The starting design is a 71-residue minibinder that lays two helices and their connecting loop against its target, a bacterial peptidase A2 domain-containing protein. Every structure and every effect on binding described here is a computed prediction, not a measurement.

Target sequence: MPNDMGTFRVDIEVENPARPGQKRTLPSVLVDTGAELSWVPTELLESLGVERNNQWRFRQANGTVLERWTGTVSVYVAGKRAGDEVVFGEPGDLTLLGSRTLEGLNFRVEPVTKQLVDAGPAPAAVLVTA

Starting binder: SAEAERYRQRFEWNFNLYKKLAKILPQLEREHAGGDPDITAEHVAFARDAVEGALGRAAYFRGEWEAALRQ

Here is the predicted structure of the unmutated complex.
């Protein structure tokens, strides 16, 4: 099946940073580095009280444009956690772990082993002496 | 260039995320200091780390954007 050659899935947890202590698990989320943002079902986000902040426009392969809301979350993946902005996914949308979420967690995808690996020390933007 | 624009977008994304998280942090700090049993020191420390992380990534991508413009 075509999914087996490029399919990579991980469990994630999502939390509303304004209401810590209430986490929801999304099992077996597709890792899709072609997606800029992570997509999370709206029902899950609403159950956590996540508020809609911004609208984004997304262009599909057929040229049509979707508008979706985003909201601020805490995301947990494979022992790391970070603040993130995720898409409120409507029915029919895929649930995805996108590239900006991976960057925020300092992960990169190892394509041969299909694993999330630590991206290494983050470059220090501070401590440059004058 | 397409590389510079990608770095600019990453800068804006992380800076906007920083701003949203930074609005939440003072609320959590007040609730913890006020003795709310549901808001622990660990929750506040995570929120603070998330704010600082987003700001640090924004600074990183701004530097990469500036470097790409020089190329």
């Amino acid at each position: 099946m075509p999914n087996d050659m490029g399919t990579f899935r991980v469990d994630i947890e999502v939390e509303n940073p304004a209401r810590p202590g209430q986490k929801r698990t999304l099992p077996s989320v597709l890792v899709d580095t072609g997606a800029e943002l992570s997509w999370v079902p709206t029902e899950l986000l609403e159950s956590l009280g996540v508020e809609r902040n911004n609208q984004w426009r997304f262009r599909q392969a057929n040229g049509t444009v979707l508008e979706r809301w985003t909201g601020t979350v805490s995301v947990y993946v494979a022992g790391k956690r970070a603040g993130d902005e995720v898409v409120f996914g409507e029915p029919g949308d895929l649930t995805l772990l996108g590239s900006r979420t991976l960057e925020g967690l300092n992960f990169r995808v190892e394509p041969v082993t299909k694993q999330l690996v630590d991206a290494g020390p983050a470059p220090a933007a501070v401590l440059v002496t004058a | 260039s397409a590389e510079a624009e990608r770095y600019r977008q990453r800068f804006e994304w992380n800076f906007n995320l920083y701003k949203k998280l930074a609005k939440i942090l003072p609320q959590l700090e007040r609730e913890h200091a006020g003795g709310d049993p549901d808001i622990t020191a660990e929750h506040v420390a995570f929120a603070r780390d998330a704010v600082e992380g987003a700001l640090g990534r924004a600074a990183y991508f701004r530097g990469e954007w500036e470097a790409a413009l020089r190329q």

On the binder's first helix, R10 pairs with target E36 and E103, W13 rests against target L37, W56, E85 and R100, and L17, K20, L21 and I24 extend the contact face. Binder L28, I39 and H43 gather around target P20. On the second helix, F46 covers target S74, R81 and A82, while binder R57 and Y60 reach target G104 and P123.

Each round makes replacements in the reference, the best binder so far, and is judged against it.

Round 1. Do K20H and F46I reduce affinity for the target?

Result: Yes, predicted affinity falls sharply. Binder K20 had a salt bridge to target E85 and a hydrogen bond to target N54, and F46 covered the strands around target R81. The variant cannot be placed reliably, and neither replacement can be blamed alone.

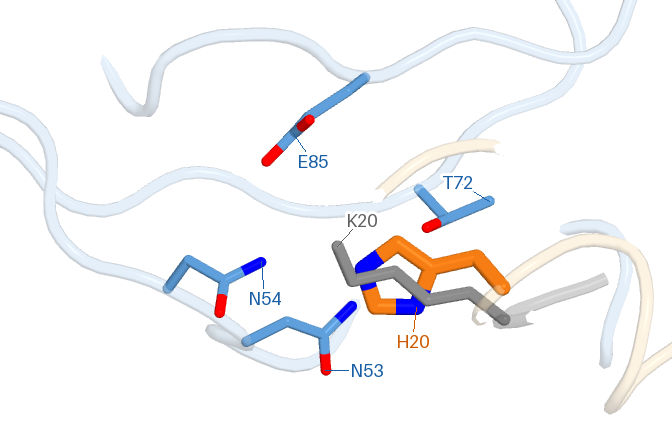
K20H beside target N53, N54 and E85, with the old side chain gray, the new one orange and target residues blue. These views use one predicted model apiece and draw its polar contacts as dashes; the text follows the consensus of the predictions, so the two can differ.

Round 2. Is W13F bad news for binding?

Result: No, predicted binding rises greatly, and this variant becomes the reference. Phenylalanine keeps the contacts with target L37, W56, E85 and R100, although binder R10 loses its bridge to target E36. The smaller ring may fit more comfortably, but the contacts alone do not explain the gain.

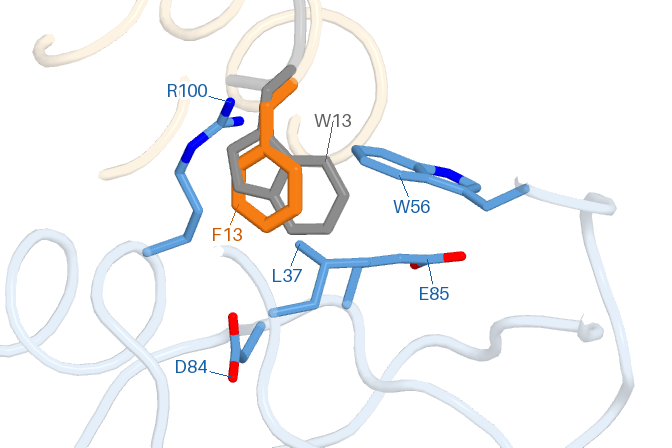
W13F among target L37, W56, E85 and R100.

Round 3. Is F46E a help, a hindrance or neither?

Result: A predicted hindrance. The ring touched target S74, R81 and A82, whereas glutamate reaches only R81. Binder E42 also loses its bridge to that arginine, while binder R10 regains target E36. Reduced packing is a plausible cost.

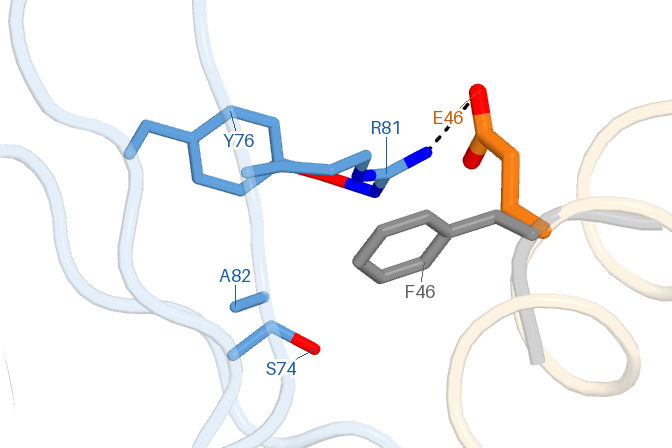
F46E near target S74, R81 and A82.

Round 4. What is the impact of R10D on binding?

Result: Strongly negative, as modelled. Arginine lay against target R100 and formed a salt bridge with target E103; with aspartate, no dependable pose emerges. A short acidic side chain probably gives up that pairing and is repelled by the target's glutamate.

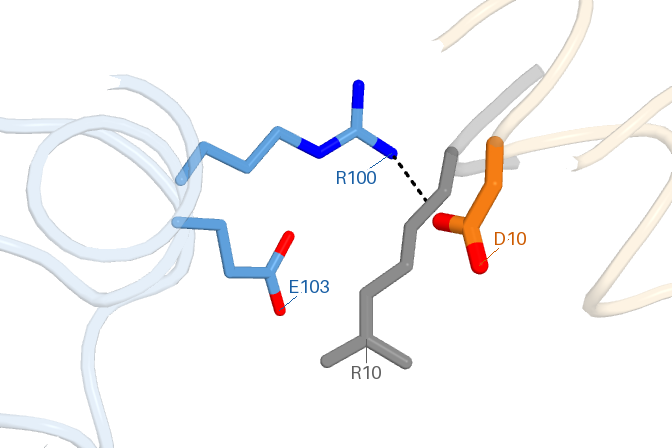
R10D beside target R100 and E103.

Round 5. Would a variant with I24K and I39M be preferred over the reference?

Result: No, the reference is predicted to bind far better. Binder I24 touched target P17 and A18, and the binder's loop residue I39 touched target P20. The variant's placement is uncertain. Lysine may suit this nonpolar loop poorly, but its effect cannot be separated from methionine's.

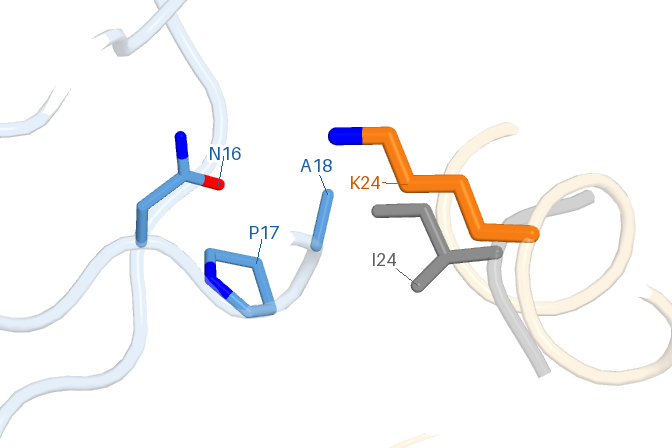
I24K near target P17 and A18, overlaid on the earlier design's pose.

Round 6. Does F46Q lower affinity?

Result: Yes, computed affinity drops. Like glutamate, glutamine keeps target R81 but gives up target S74 and A82. Binder D49 takes over from binder E42 in bridging to that arginine. Since a neutral side chain also suffers, lost packing seems a likelier cause than charge.

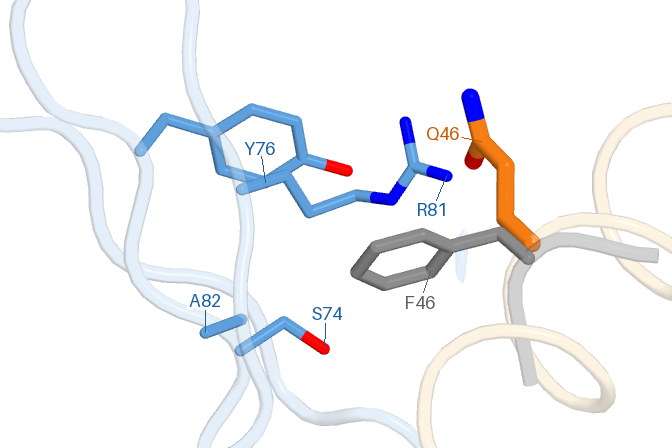
F46Q near target S74, R81 and A82.

Round 7. Do L28I and R57L spell trouble for binding?

Result: Yes, predicted binding suffers badly. Isoleucine still meets target P20, but leucine only grazes target G104, where arginine had packed. The binder shifts, and its R10 leaves target R100. Either replacement could drive that movement.

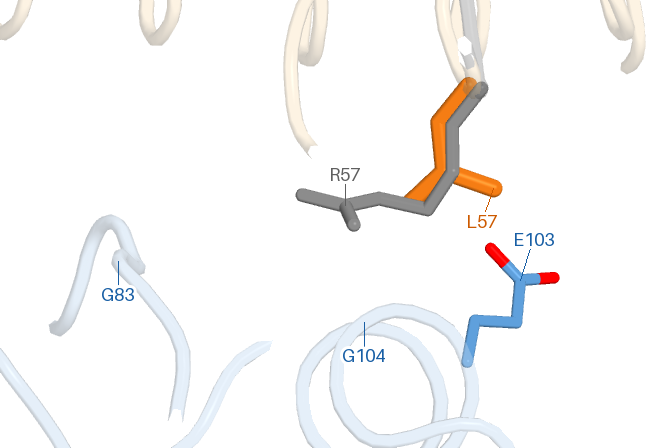
R57L beside target E103 and G104.

Round 8. What is the verdict on K20Y with F61H: help, hindrance or neither?

Result: A large hindrance in the prediction. Tyrosine retains target N53 and T72 but loses lysine's contact with target E85. On the second helix, histidine hardly reaches target E103, against which binder F61 rested. Both sites lose contact, so either may contribute.

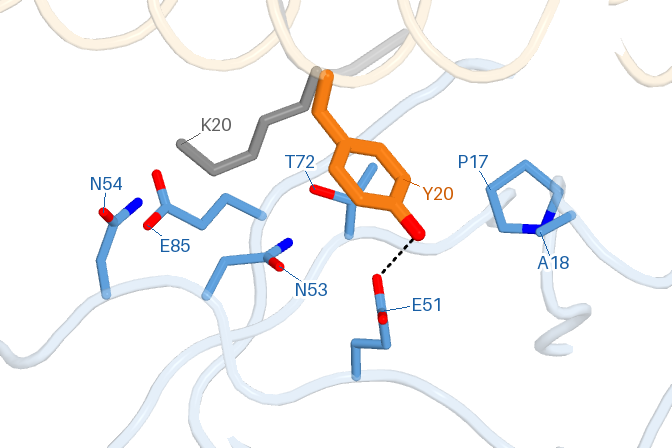
K20Y among target N53, T72 and E85.

Round 9. How do F46E and A50L together affect binding?

Result: Positively, as predicted, and both enter the reference. Binder E46 forms a salt bridge with target R81, despite lying near the like charge of target E15, and binder D49 joins the pairing. Where alanine merely brushed target G83, leucine packs against target R81 and A82. F46E alone hurt this same reference, so A50L makes the difference, probably by restoring nonpolar cover lost with the ring.

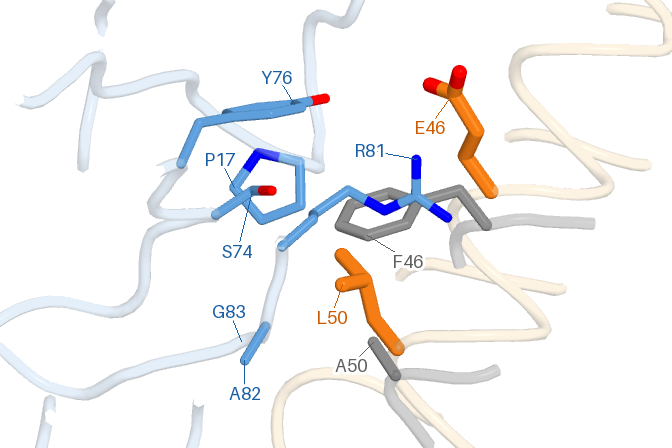
F46E and A50L beside target R81, A82 and G83.

Round 10. Is a variant with L21A and L50V preferable to the reference?

Result: No, the reference is expected to bind much better. Binder L21 touched target P17 and T72, and binder L50 covered target R81 and A82. With both shortened, no convincing pose is found, which suggests that at least one needs leucine's reach.

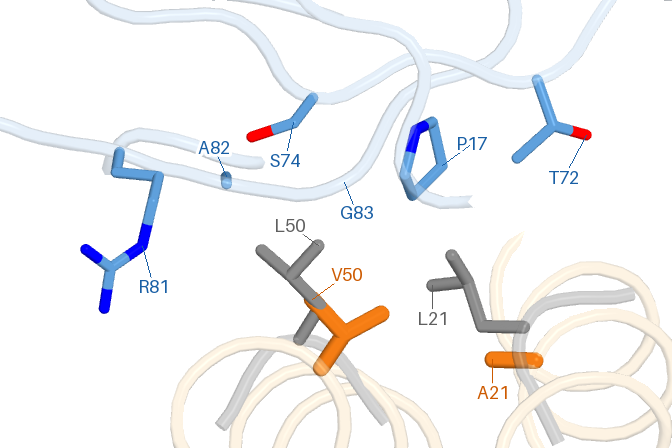
L21A and L50V near target P17, T72, R81 and A82, overlaid on the earlier design's pose.

Round 11. Do A59F and E64F weaken affinity?

Result: No, predicted affinity stays about level, and the reference stands. On the second helix, position 59 only skims target A125 before and after, and position 64 has no lasting contact. The added rings apparently find little to rest against.

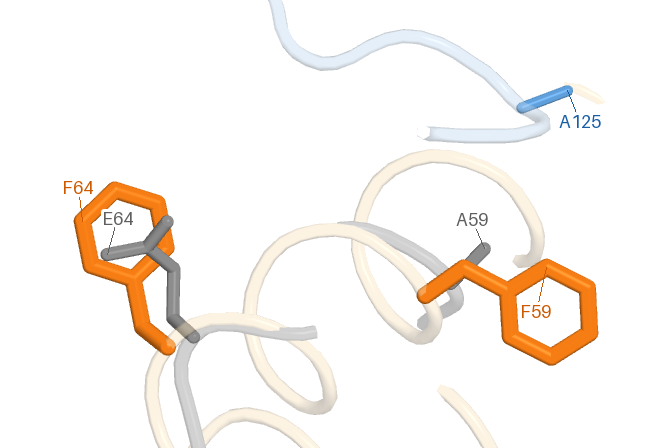
A59F and E64F with target A125.

Round 12. Are L17H and E46W bad news for binding?

Result: Yes, modelled binding suffers greatly, and the variant has no trustworthy placement. Binder L17 lay over target G83 and D84, and binder E46 paired with target R81. A polar ring may fit poorly in leucine's place, and tryptophan cannot form a salt bridge, but the effects are not separated here.

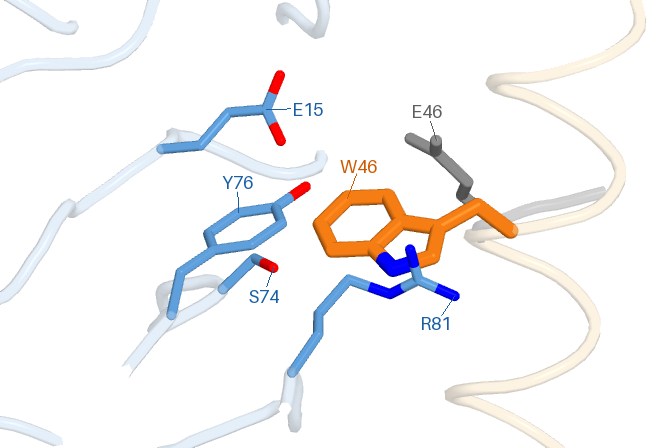
E46W near target E15 and R81, overlaid on the earlier design's pose.

Round 13. Do L28R and E46S help, hinder or do neither?

Result: They hinder predicted binding. Arginine keeps target P20 and adds a hydrogen bond to the backbone of target P17. Serine, however, loses the salt bridge and scarcely reaches target R81. That loss may outweigh the new bond.

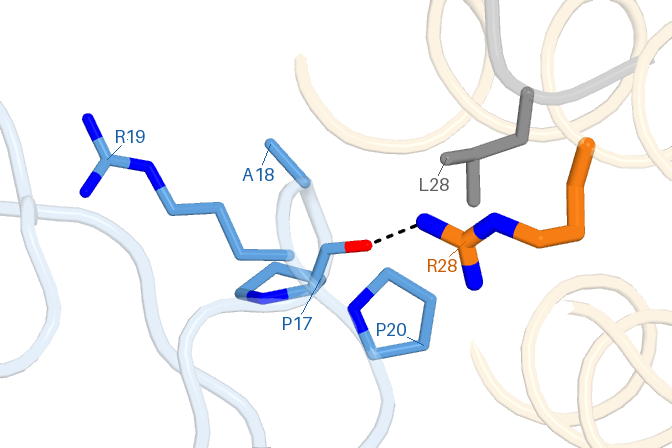
L28R beside target P17 and P20.

Round 14. What effect does D49E have on binding?

Result: A negligible one in the prediction, so the reference keeps D49. Either acid forms a salt bridge from the second helix to target R81, suggesting that this pairing tolerates a little extra length.

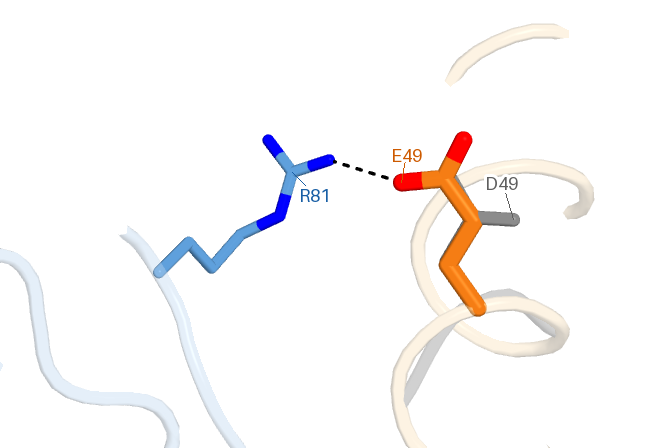
D49E beside target R81.

Round 15. Would Y60F be favored over the reference?

Result: No, neither is predicted to bind better, and Y60 stays. Phenylalanine keeps target P123 and lets go of target A124, while binder F61 picks up target E103. The tyrosine hydroxyl appears dispensable.

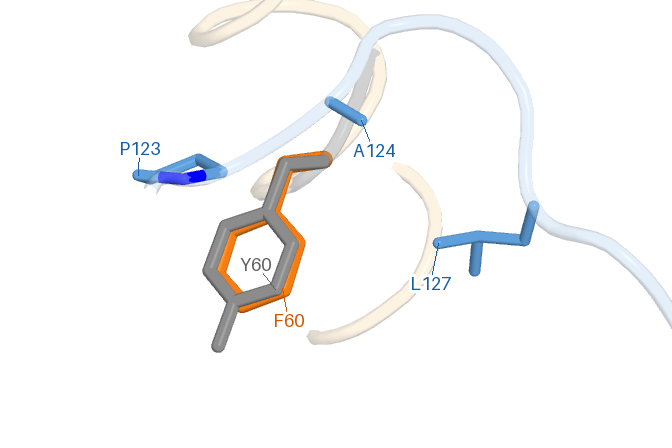
Y60F near target P123 and A124.

Round 16. Do L17H and R57Y reduce affinity?

Result: Yes, computed affinity falls steeply, leaving no reliable pose. Binder L17 covered target G83 and D84, and binder R57 donated a hydrogen bond to the backbone of target G104. Both positions have figured in earlier large losses, but always alongside another replacement, so the blame remains open.

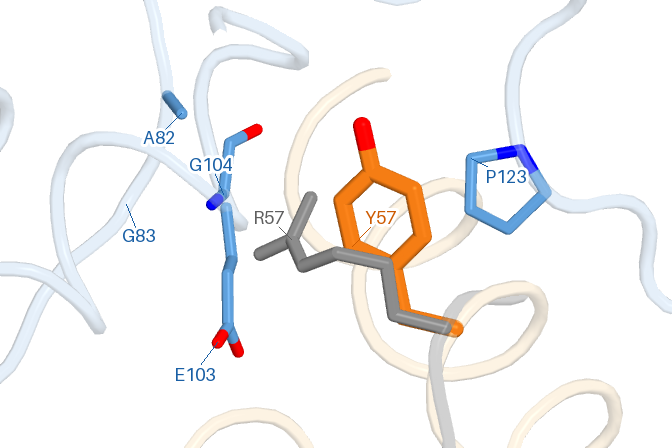
R57Y near target E103 and G104, overlaid on the earlier design's pose.

Round 17. Are R10H and E46W a problem for binding?

Result: Yes, predicted binding declines. Histidine still touches target R100 but loses the salt bridges to target E36 and E103. Tryptophan meets target R81 without a charge pair, and binder L50 loses touch with that arginine. The missing bridges are a likely cost, at either site or both.

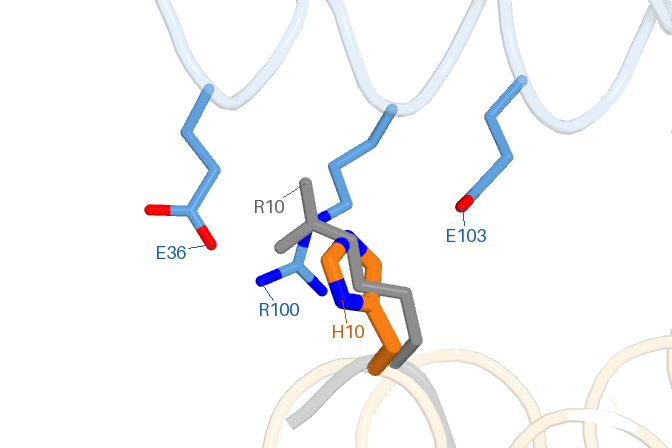
R10H among target E36, R100 and E103.

Round 18. Are Q9R and P26A a help, a hindrance or neither?

Result: A predicted help, and both join the reference. Binder Q9 only grazed target R100, and neither new residue holds a steady contact. Binder F61 gains target E103, while binder F13 and L21 lose target W56 and P17, respectively. These contacts do not explain the gain. Removing proline may steady the first helix, but neither replacement is tested alone.

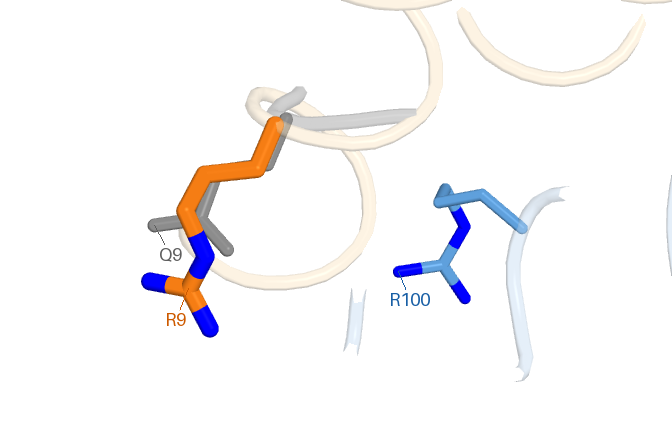
Q9R with target R100.

Round 19. Would K20A be chosen over the reference?

Result: No, predicted binding is about equal, and K20 stays. Lysine touches target N53, whereas alanine touches target T72. The starting design's salt bridge to target E85 is already absent from this reference, which may be why trimming the side chain matters so little.

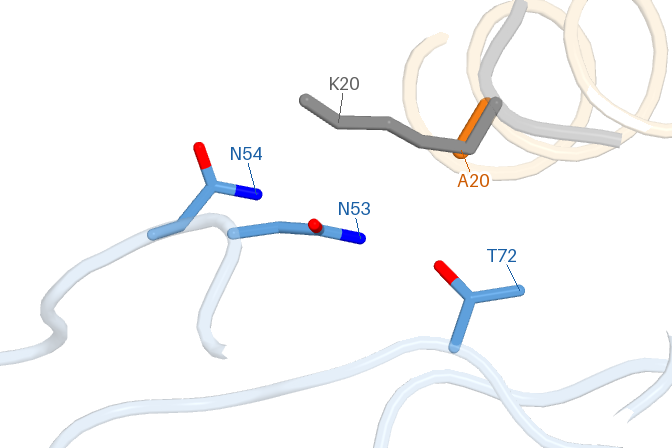
K20A near target N53, N54 and T72.

The best design overall is the one from round 18. It carries Q9R, W13F, P26A, F46E and A50L, has a confidently modelled interface, and is predicted to bind far better than the start.

Final binder: SAEAERYRRRFEFNFNLYKKLAKILAQLEREHAGGDPDITAEHVAEARDLVEGALGRAAYFRGEWEAALRQ

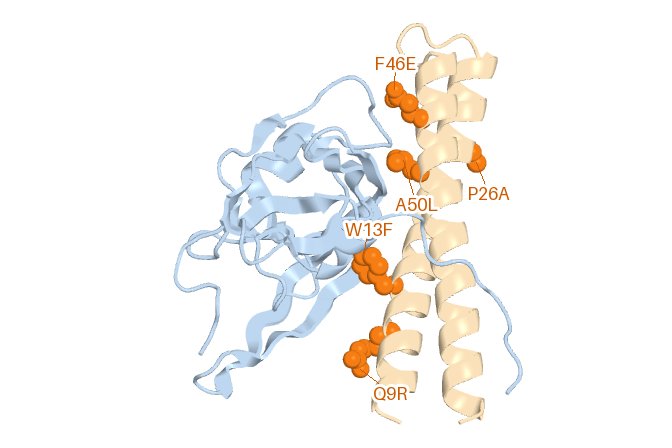
The final complex, with the target pale blue, the binder pale orange and side chains that differ from the start as orange spheres.

For this target, the predictions favor a nonpolar binder face supported by salt bridges. The clearest preferences are phenylalanine over tryptophan at binder position 13, against target L37, E85 and R100, and arginine at position 10, facing target E103. Around target R81 and A82, they favor leucine at binder position 50 with acids at 46 and 49. Without that leucine, phenylalanine does better at 46 than glutamate or glutamine.

Paired replacements suggest, less firmly, keeping binder L17 and L21 against the target's strands, binder I24, L28 and I39 against the loop from target P17 to P20, and binder R57 and F61 beside target G104 and E103. Alanine at binder position 20, glutamate at 49 and phenylalanine at 60 are tolerated, while rings at 59 and 64 bring no clear gain. The predictions argue against an acid at binder position 10, and against combinations that shorten the nonpolar contact residues or make them polar without restoring the packing nearby.